User: The target is a DUF4254 domain-containing protein from Mycobacteriales.

Target sequence: MSSELLWEAALSDHNQVLTEYLSYEMDPELVLLYPGVTDVTVPTAAAFHDAATRASALRTETGPADADHADSYHRAVTELTRRWRECEEYGRRLGHSHLPSEDAATLDKTVKLIRHARAAQTEFERASYLDRAQALISAFLTHSALRVSPAARRQLESLATVPALAGPPTRDRVP

Starting minibinder: MNELEKFMSKFSHIFNEEELEMAEVLTELFVRYPGAGKSFLKDMLPNVSDENIDAFYEGMKEYRKEVRR

In silico complex, binder last:
């Protein structure tokens, strides 16, 4: 495989890993279910971030300097991909088990409420589920020392600040 | 306003609401991994013009120097 093909394949794989990782910072359900994926105090997340640093150091906008550079970048991205799969798998198995049991239960209930809201048939039902989810997240954030990335924490804080329904949803109601 | 919010306000006019949220997360990712590169930005912000992606990328490089990790 030519150095150019090797480099382009590595770029594609690198971008894919980062895209998958970002879902654990941006998708509210994944943030609530799997905070250990973005928590660098978790060993598999630390290993992923180390591999990401090494791959980042080899990546350029101008392509490989030579065949050895392309080979080194490809190997770094291969290792990054392996570390990402380990980080995701462990983070999903870990769930909330590193949190106090009361905090874990609160997050589990919040996820269920969000899932009910997504499946709701009416705006009133959806808003009711989200209002309860918001209350649980707000209480959790007041008392818990969550160990996630700053972006993941902001996602949780955004969920806690979504306004409760001020009144029933309207579809043409008189003011 | 924290330093990230100040930085993002310089570019808020080139992003819609969803793009601004993504761009903020991409900035934090870039501080950690500056080699993520312009192609990744284009993949994640496909409706933003190349000119605006280039301006944002240069801004992120400056921001990273200021916040240093």
């Amino acid at each position: 495989m030519s150095s150019e093909l090797l480099w382009e394949a590595a770029l594609s794989d690198h971008n894919q890993v980062l895209t998958e990782y970002l879902s654990y910072e941006m998708d509210p359900e994944l943030v609530l279910l799997y905070p250990g994926v973005t928590d660098v105090t978790v060993p598999t997340a630390a290993a992923f971030h180390d591999a990401a640093t090494r791959a980042s150091a080899l990546r350029t906008e101008t392509g490989p300097a030579d065949a050895d550079h392309a080979d080194s970048y490809h190997r770094a991205v291969t290792e990054l991909t392996r570390r990402w799969r380990e980080c995701e798998e462990y983070g999903r198995r870990l769930g909330h088990s590193h949190l106090p049991s009361e905090d874990a239960a609160t997050l589990d209930k919040t996820v269920k409420l969000i899932r009910h809201a997504r499946a709701a048939q009416t705006e009133f039902e959806r808003a009711s589920y989200l209002d309860r989810a918001q209350a649980l997240i707000s209480a959790f954030l007041t008392h818990s020392a969550l160990r996630v990335s700053p972006a993941a924490r902001r996602q949780l804080e955004s969920l806690a600040t979504v306004p409760a329904l001020a009144g029933p949803p309207t579809r043409d109601r008189v003011p | 306003m924290n330093e990230l919010e100040k930085f993002m306000s310089k570019f808020s006019h080139i992003f819609n609401e969803e793009e601004l949220e993504m761009a903020e997360v991409l900035t934090e990712l870039f501080v950690r991994y500056p080699g993520a590169g312009k192609s990744f930005l284009k993949d994640m912000l496909p409706n933003v013009s190349d000119e605006n992606i280039d301006a944002f990328y240069e801004g992120m490089k400056e921001y990273r120097k200021e916040v240093r990790r």

Expert: All structures and binding outcomes here are computed, not measured.

User: Does E28Q/A36Q make the starting design a weaker binder?

Expert: Yes, it is predicted to be much weaker. Binder E28 forms a salt bridge with target R154, and the backbone of loop residue A36 hydrogen-bonds to target R59. The variant cannot be placed reliably, so neither mutation can be singled out. The starting design remains the current lead.

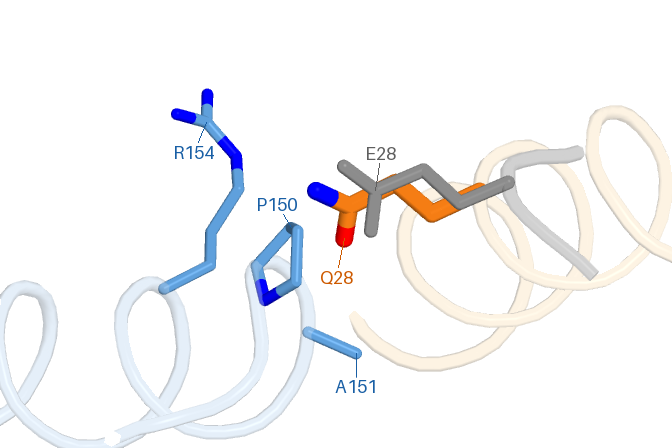
E28Q beside target P150, A151 and R154, with the old side chain gray, the new one orange and target residues blue. Only one of the repeated predictions is pictured each time, with dashes for its possible hydrogen bonds; the text counts only contacts that most of the models share.

User: Is E28Y/Y33W an improvement over the current lead?

Expert: Yes, a predicted improvement, and both mutations carry forward. On binder helix 2, Y28 trades the salt bridge for packing against target S149, P150 and A151. In the following loop, W33 keeps the tyrosine's packing on target H49, A52 and T53, adds L18, Y21 and S56, and hydrogen-bonds to T53 instead of H49. Broader aromatic coverage probably helps, though the two share the credit.

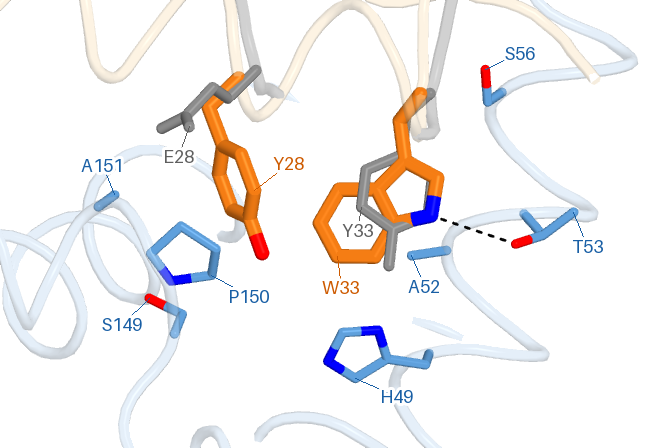
Y33W and E28Y with target H49, A52, T53, S56 and S149 to A151.

User: Does V25W/S39D favour or disfavour binding?

Expert: It strongly disfavours predicted binding. Binder V25 rests against target M26, while S39, on helix 3, hydrogen-bonds to target N15 and R59. No dependable complex emerges, so crowding by the tryptophan is only a guess.

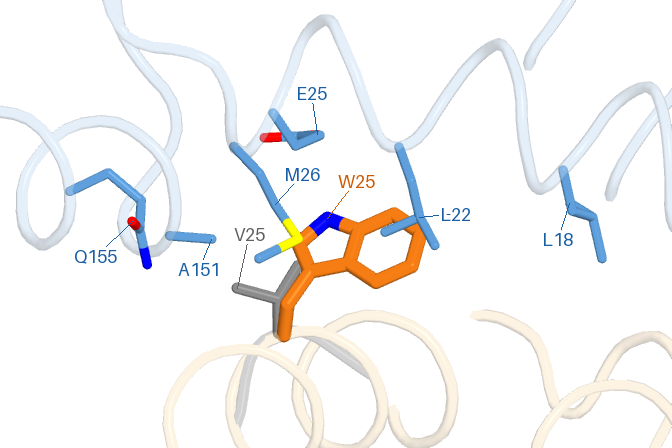
V25W laid onto the earlier design's pose, near target L22, E25 and M26.

User: Would swapping the current lead for Y28D/F40D improve our hit?

Expert: No, it is a major predicted setback, with no trustworthy binding arrangement. The pair removes the binder's ring beside target P150 and its ring against target N15, L18, T19 and L22. Small, charged aspartates probably suit these largely nonpolar contacts poorly.

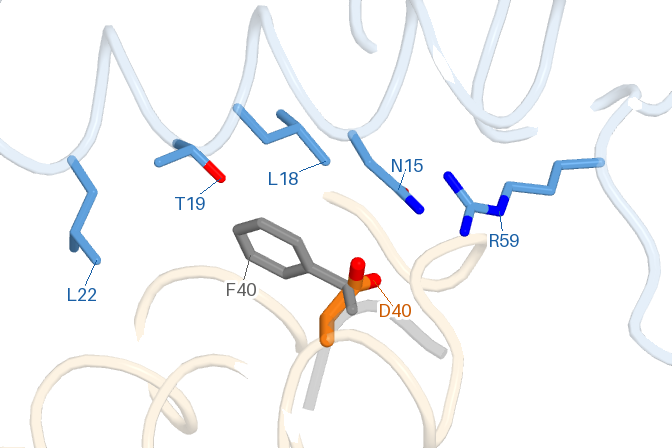
F40D with target N15, L18, T19 and L22.

User: Good or bad for binding: V25Y/A36D?

Expert: Very bad, as modelled. The mutations put a large ring where valine meets target M26, and a charge where the binder's backbone meets target R59. The variant's placement is too uncertain to show which matters.

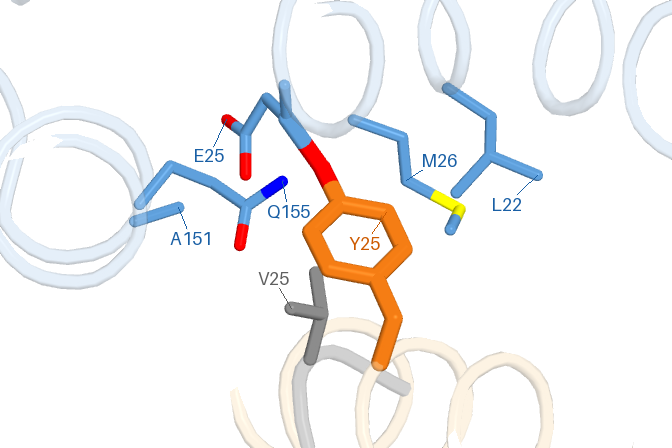
V25Y near target L22, E25 and M26.

User: Were the binder to carry E18F/M44T, how would it fare?

Expert: Likely worse than the current lead. Binder position 18 has no consistent target contact with either residue. On helix 3, M44 lies against target T19 and L22, whereas the shorter threonine only grazes L22. That lost reach may explain the decline.

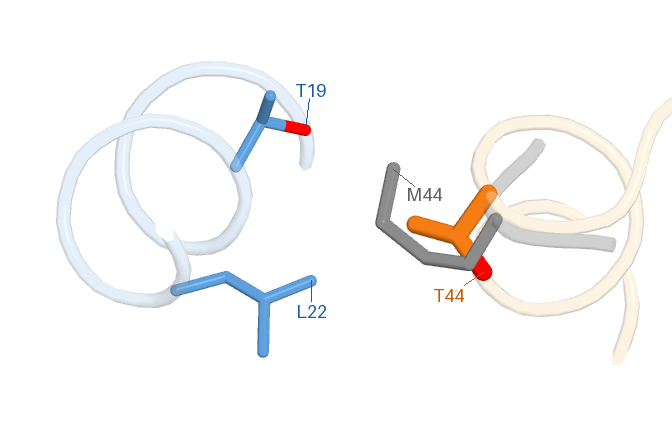
M44T with target T19 and L22.

User: Does E21D/G35R/D43S weaken binding?

Expert: Yes, greatly, in the prediction. Binder R35 keeps glycine's backbone hydrogen bonds to target S56 and R59 and adds contacts around them. But D21 loses glutamate's light contacts, and S43 loses the hydrogen bond to target N15. Binder S39, F40 and M44 also shed contacts, so loosening along helix 3 may outweigh the arginine's gains.

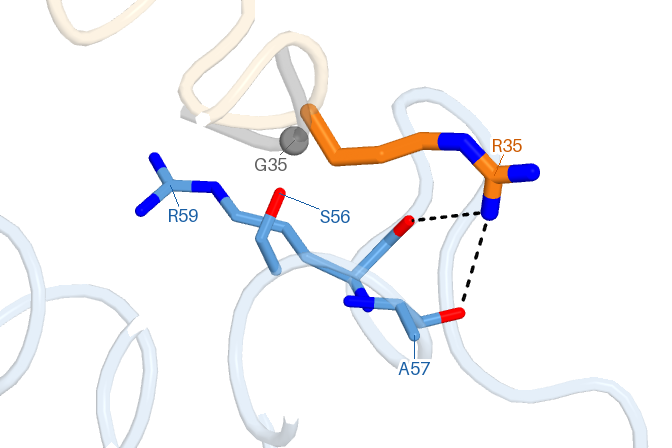
G35R with target S56, A57 and R59.

User: Is W33M/Y57R an improvement over the current lead?

Expert: No, the prediction is a step backward. Binder M33 reaches target F48 but gives up tryptophan's contacts with L18, T53 and S56. On helix 4, R57 turns a hydrogen bond with target E61 into a salt bridge. That apparently cannot make up for losing the broad ring and some neighbouring contacts.

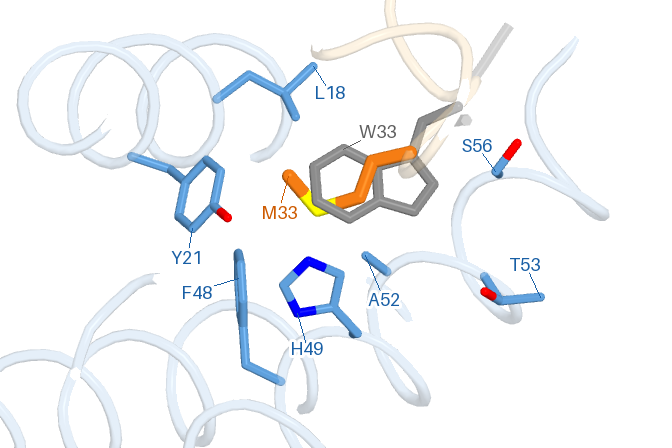
W33M among target L18, Y21, F48, H49, A52, T53 and S56.

User: Does M22L/E24M/M44H favour or disfavour binding?

Expert: It favours predicted binding, and this design becomes the current lead. Binder L22 still sits against target M26, and M24 still lies along target R154, without the salt bridge. H44 leaves target L22 but adds a hydrogen bond to T19. That bond may help, although binder S39 loses its hydrogen bonds and the contacts do not fully explain the gain.

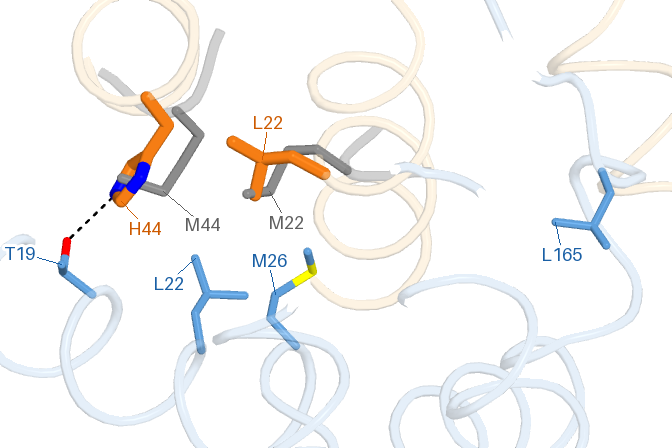
M44H and M22L with target T19, L22 and M26.

User: Would swapping in V25G/D43L improve our hit?

Expert: Yes, an improvement is expected, and both mutations are kept. Binder D43 by now only brushes target N15, while leucine settles against it. G25 gives up valine's packing on target M26, and binder S39 regains its hydrogen bond to target R59. The leucine's packing, extra room at 25, or both may be responsible.

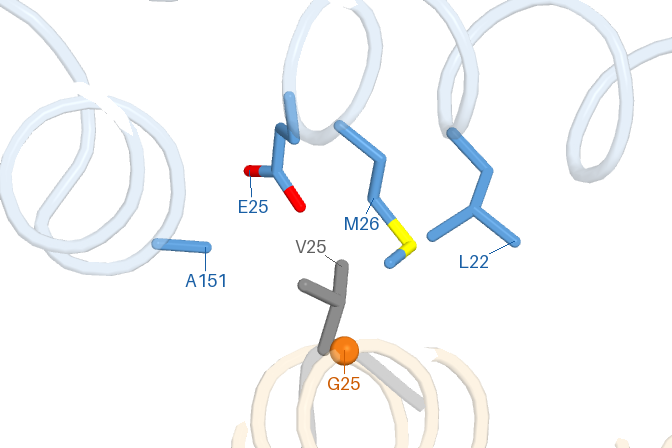
V25G near target L22, E25, M26 and A151.

User: Good or bad for binding: R32Y/L43Q?

Expert: Bad, by the prediction. Binder R32 hydrogen-bonds to target Y21 and pairs with the negative charge of E25, whereas tyrosine only leans on target H49. Q43 replaces packing on target N15 with a hydrogen bond. Losing arginine's polar links is a plausible cause, though not an isolated one.

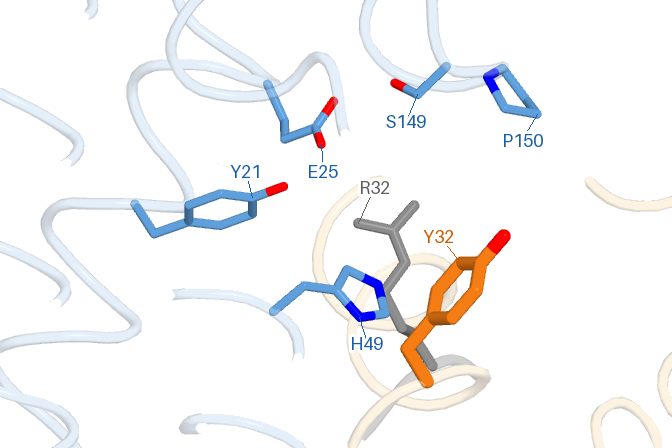
R32Y with target Y21, E25 and H49.

User: How would a binder carrying G25R/F40Y fare?

Expert: Likely far worse than the current lead. Binder R25 gains packing on target M26 and hydrogen bonds to A151 and Q155, but brings its positive charge close to target R154. Y40 keeps phenylalanine's contacts with target N15 and L18 and adds hydrogen bonding to T19. Repulsion, or the cost of burying polar groups, may outweigh the new bonds.

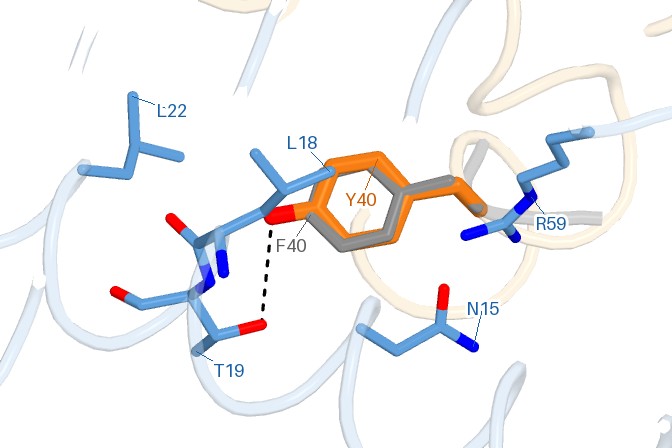
F40Y with target N15, L18, T19 and L22.

User: Does L26E/F40Y make a weaker binder?

Expert: Yes, far weaker as computed, with no reliable fit to the target. Binder L26 lightly touches target L22, a poor neighbour for glutamate's charge. F40Y, which adds a hydroxyl to the ring beside target L18, is again part of a large loss, but never appears alone.

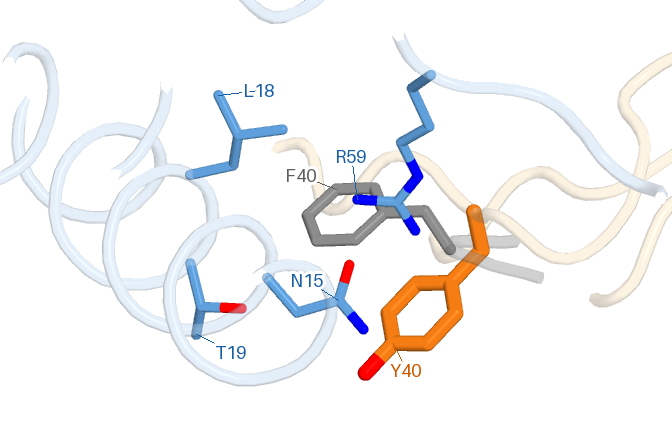
F40Y laid onto the earlier design's pose, near target N15, L18 and T19.

User: Is L22N/Y28F/L29K an improvement?

Expert: No, it is a predicted step backward. Binder N22 keeps the contact with target M26, and F28, like tyrosine, covers target P150, A151 and R154. K29 presses on target L22, which leucine only skims. Binder R32 loses its links to target Y21 and E25. That loss, or placing polar groups against nonpolar ones, could be the cause.

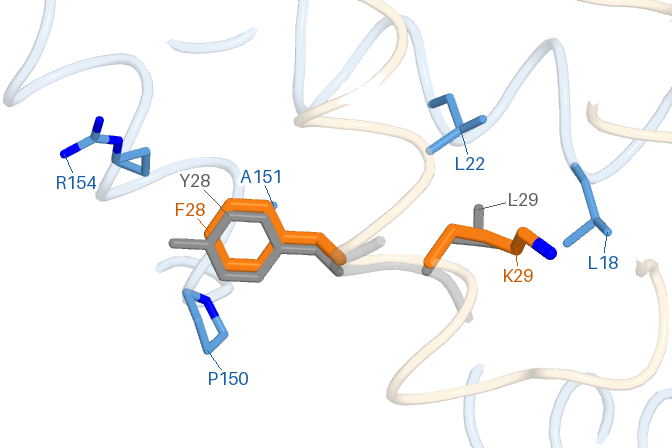
Y28F and L29K with target L18, L22, P150, A151 and R154.

User: Does R32H/A36D favour or disfavour binding?

Expert: It strongly disfavours binding in the model. Binder H32 loses arginine's hold on target Y21 and E25. D36 trades the backbone hydrogen bond to target R59 for a salt bridge, but sits near the like charge of target E61, which loses its bond to binder K38's backbone. Either mutation could be costly.

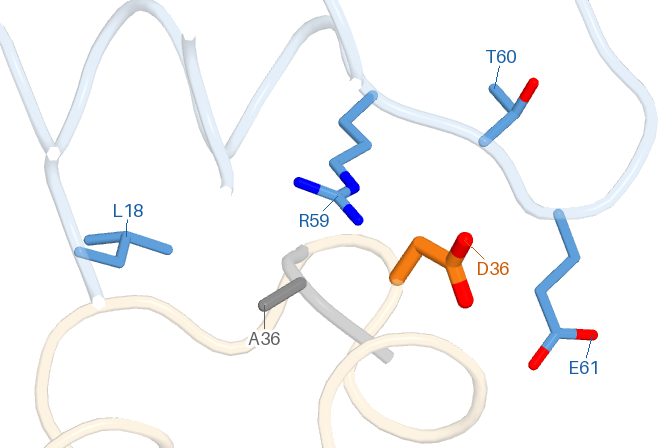
A36D with target R59, T60 and E61.

User: Which design comes out on top, and what does this target want?

Expert: The design carrying M22L/E24M/V25G/E28Y/Y33W/D43L/M44H has a confidently modelled interface and is predicted to bind far better than the start.

Final sequence: MNELEKFMSKFSHIFNEEELELAMGLTYLFVRWPGAGKSFLKLHLPNVSDENIDAFYEGMKEYRKEVRR

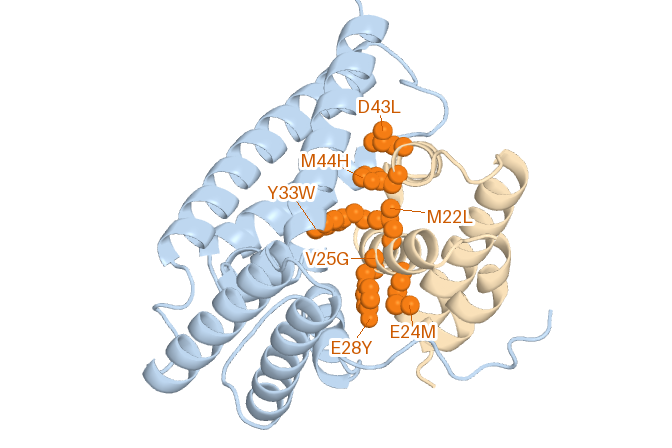
The final complex, with the target pale blue, the binder pale orange and side chains that differ from the start as orange spheres.

The predictions favour aromatic packing: binder W33 across the target surface around Y21, H49 and T53, Y28 over P150, A151 and R154, and F40 against N15 and L18. Nonpolar binder residues at 22, 24 and 43 suit target M26, R154 and N15, respectively.

The favoured polar links join binder R32 to target Y21 and E25, H44 to target T19, and S39 to target R59. Small binder residues at 35 and 36 accompany backbone bonds to target S56 and R59, while K38's backbone meets target E61.

Since mutations always come in groups, the cautions are inferences. The predictions argue against bulk at binder position 25, glutamine or aspartate at 36, replacing R32 or W33, aspartate at 28, and aspartate or tyrosine at 40. Extra hydrogen bonds or salt bridges do not by themselves assure better predicted binding.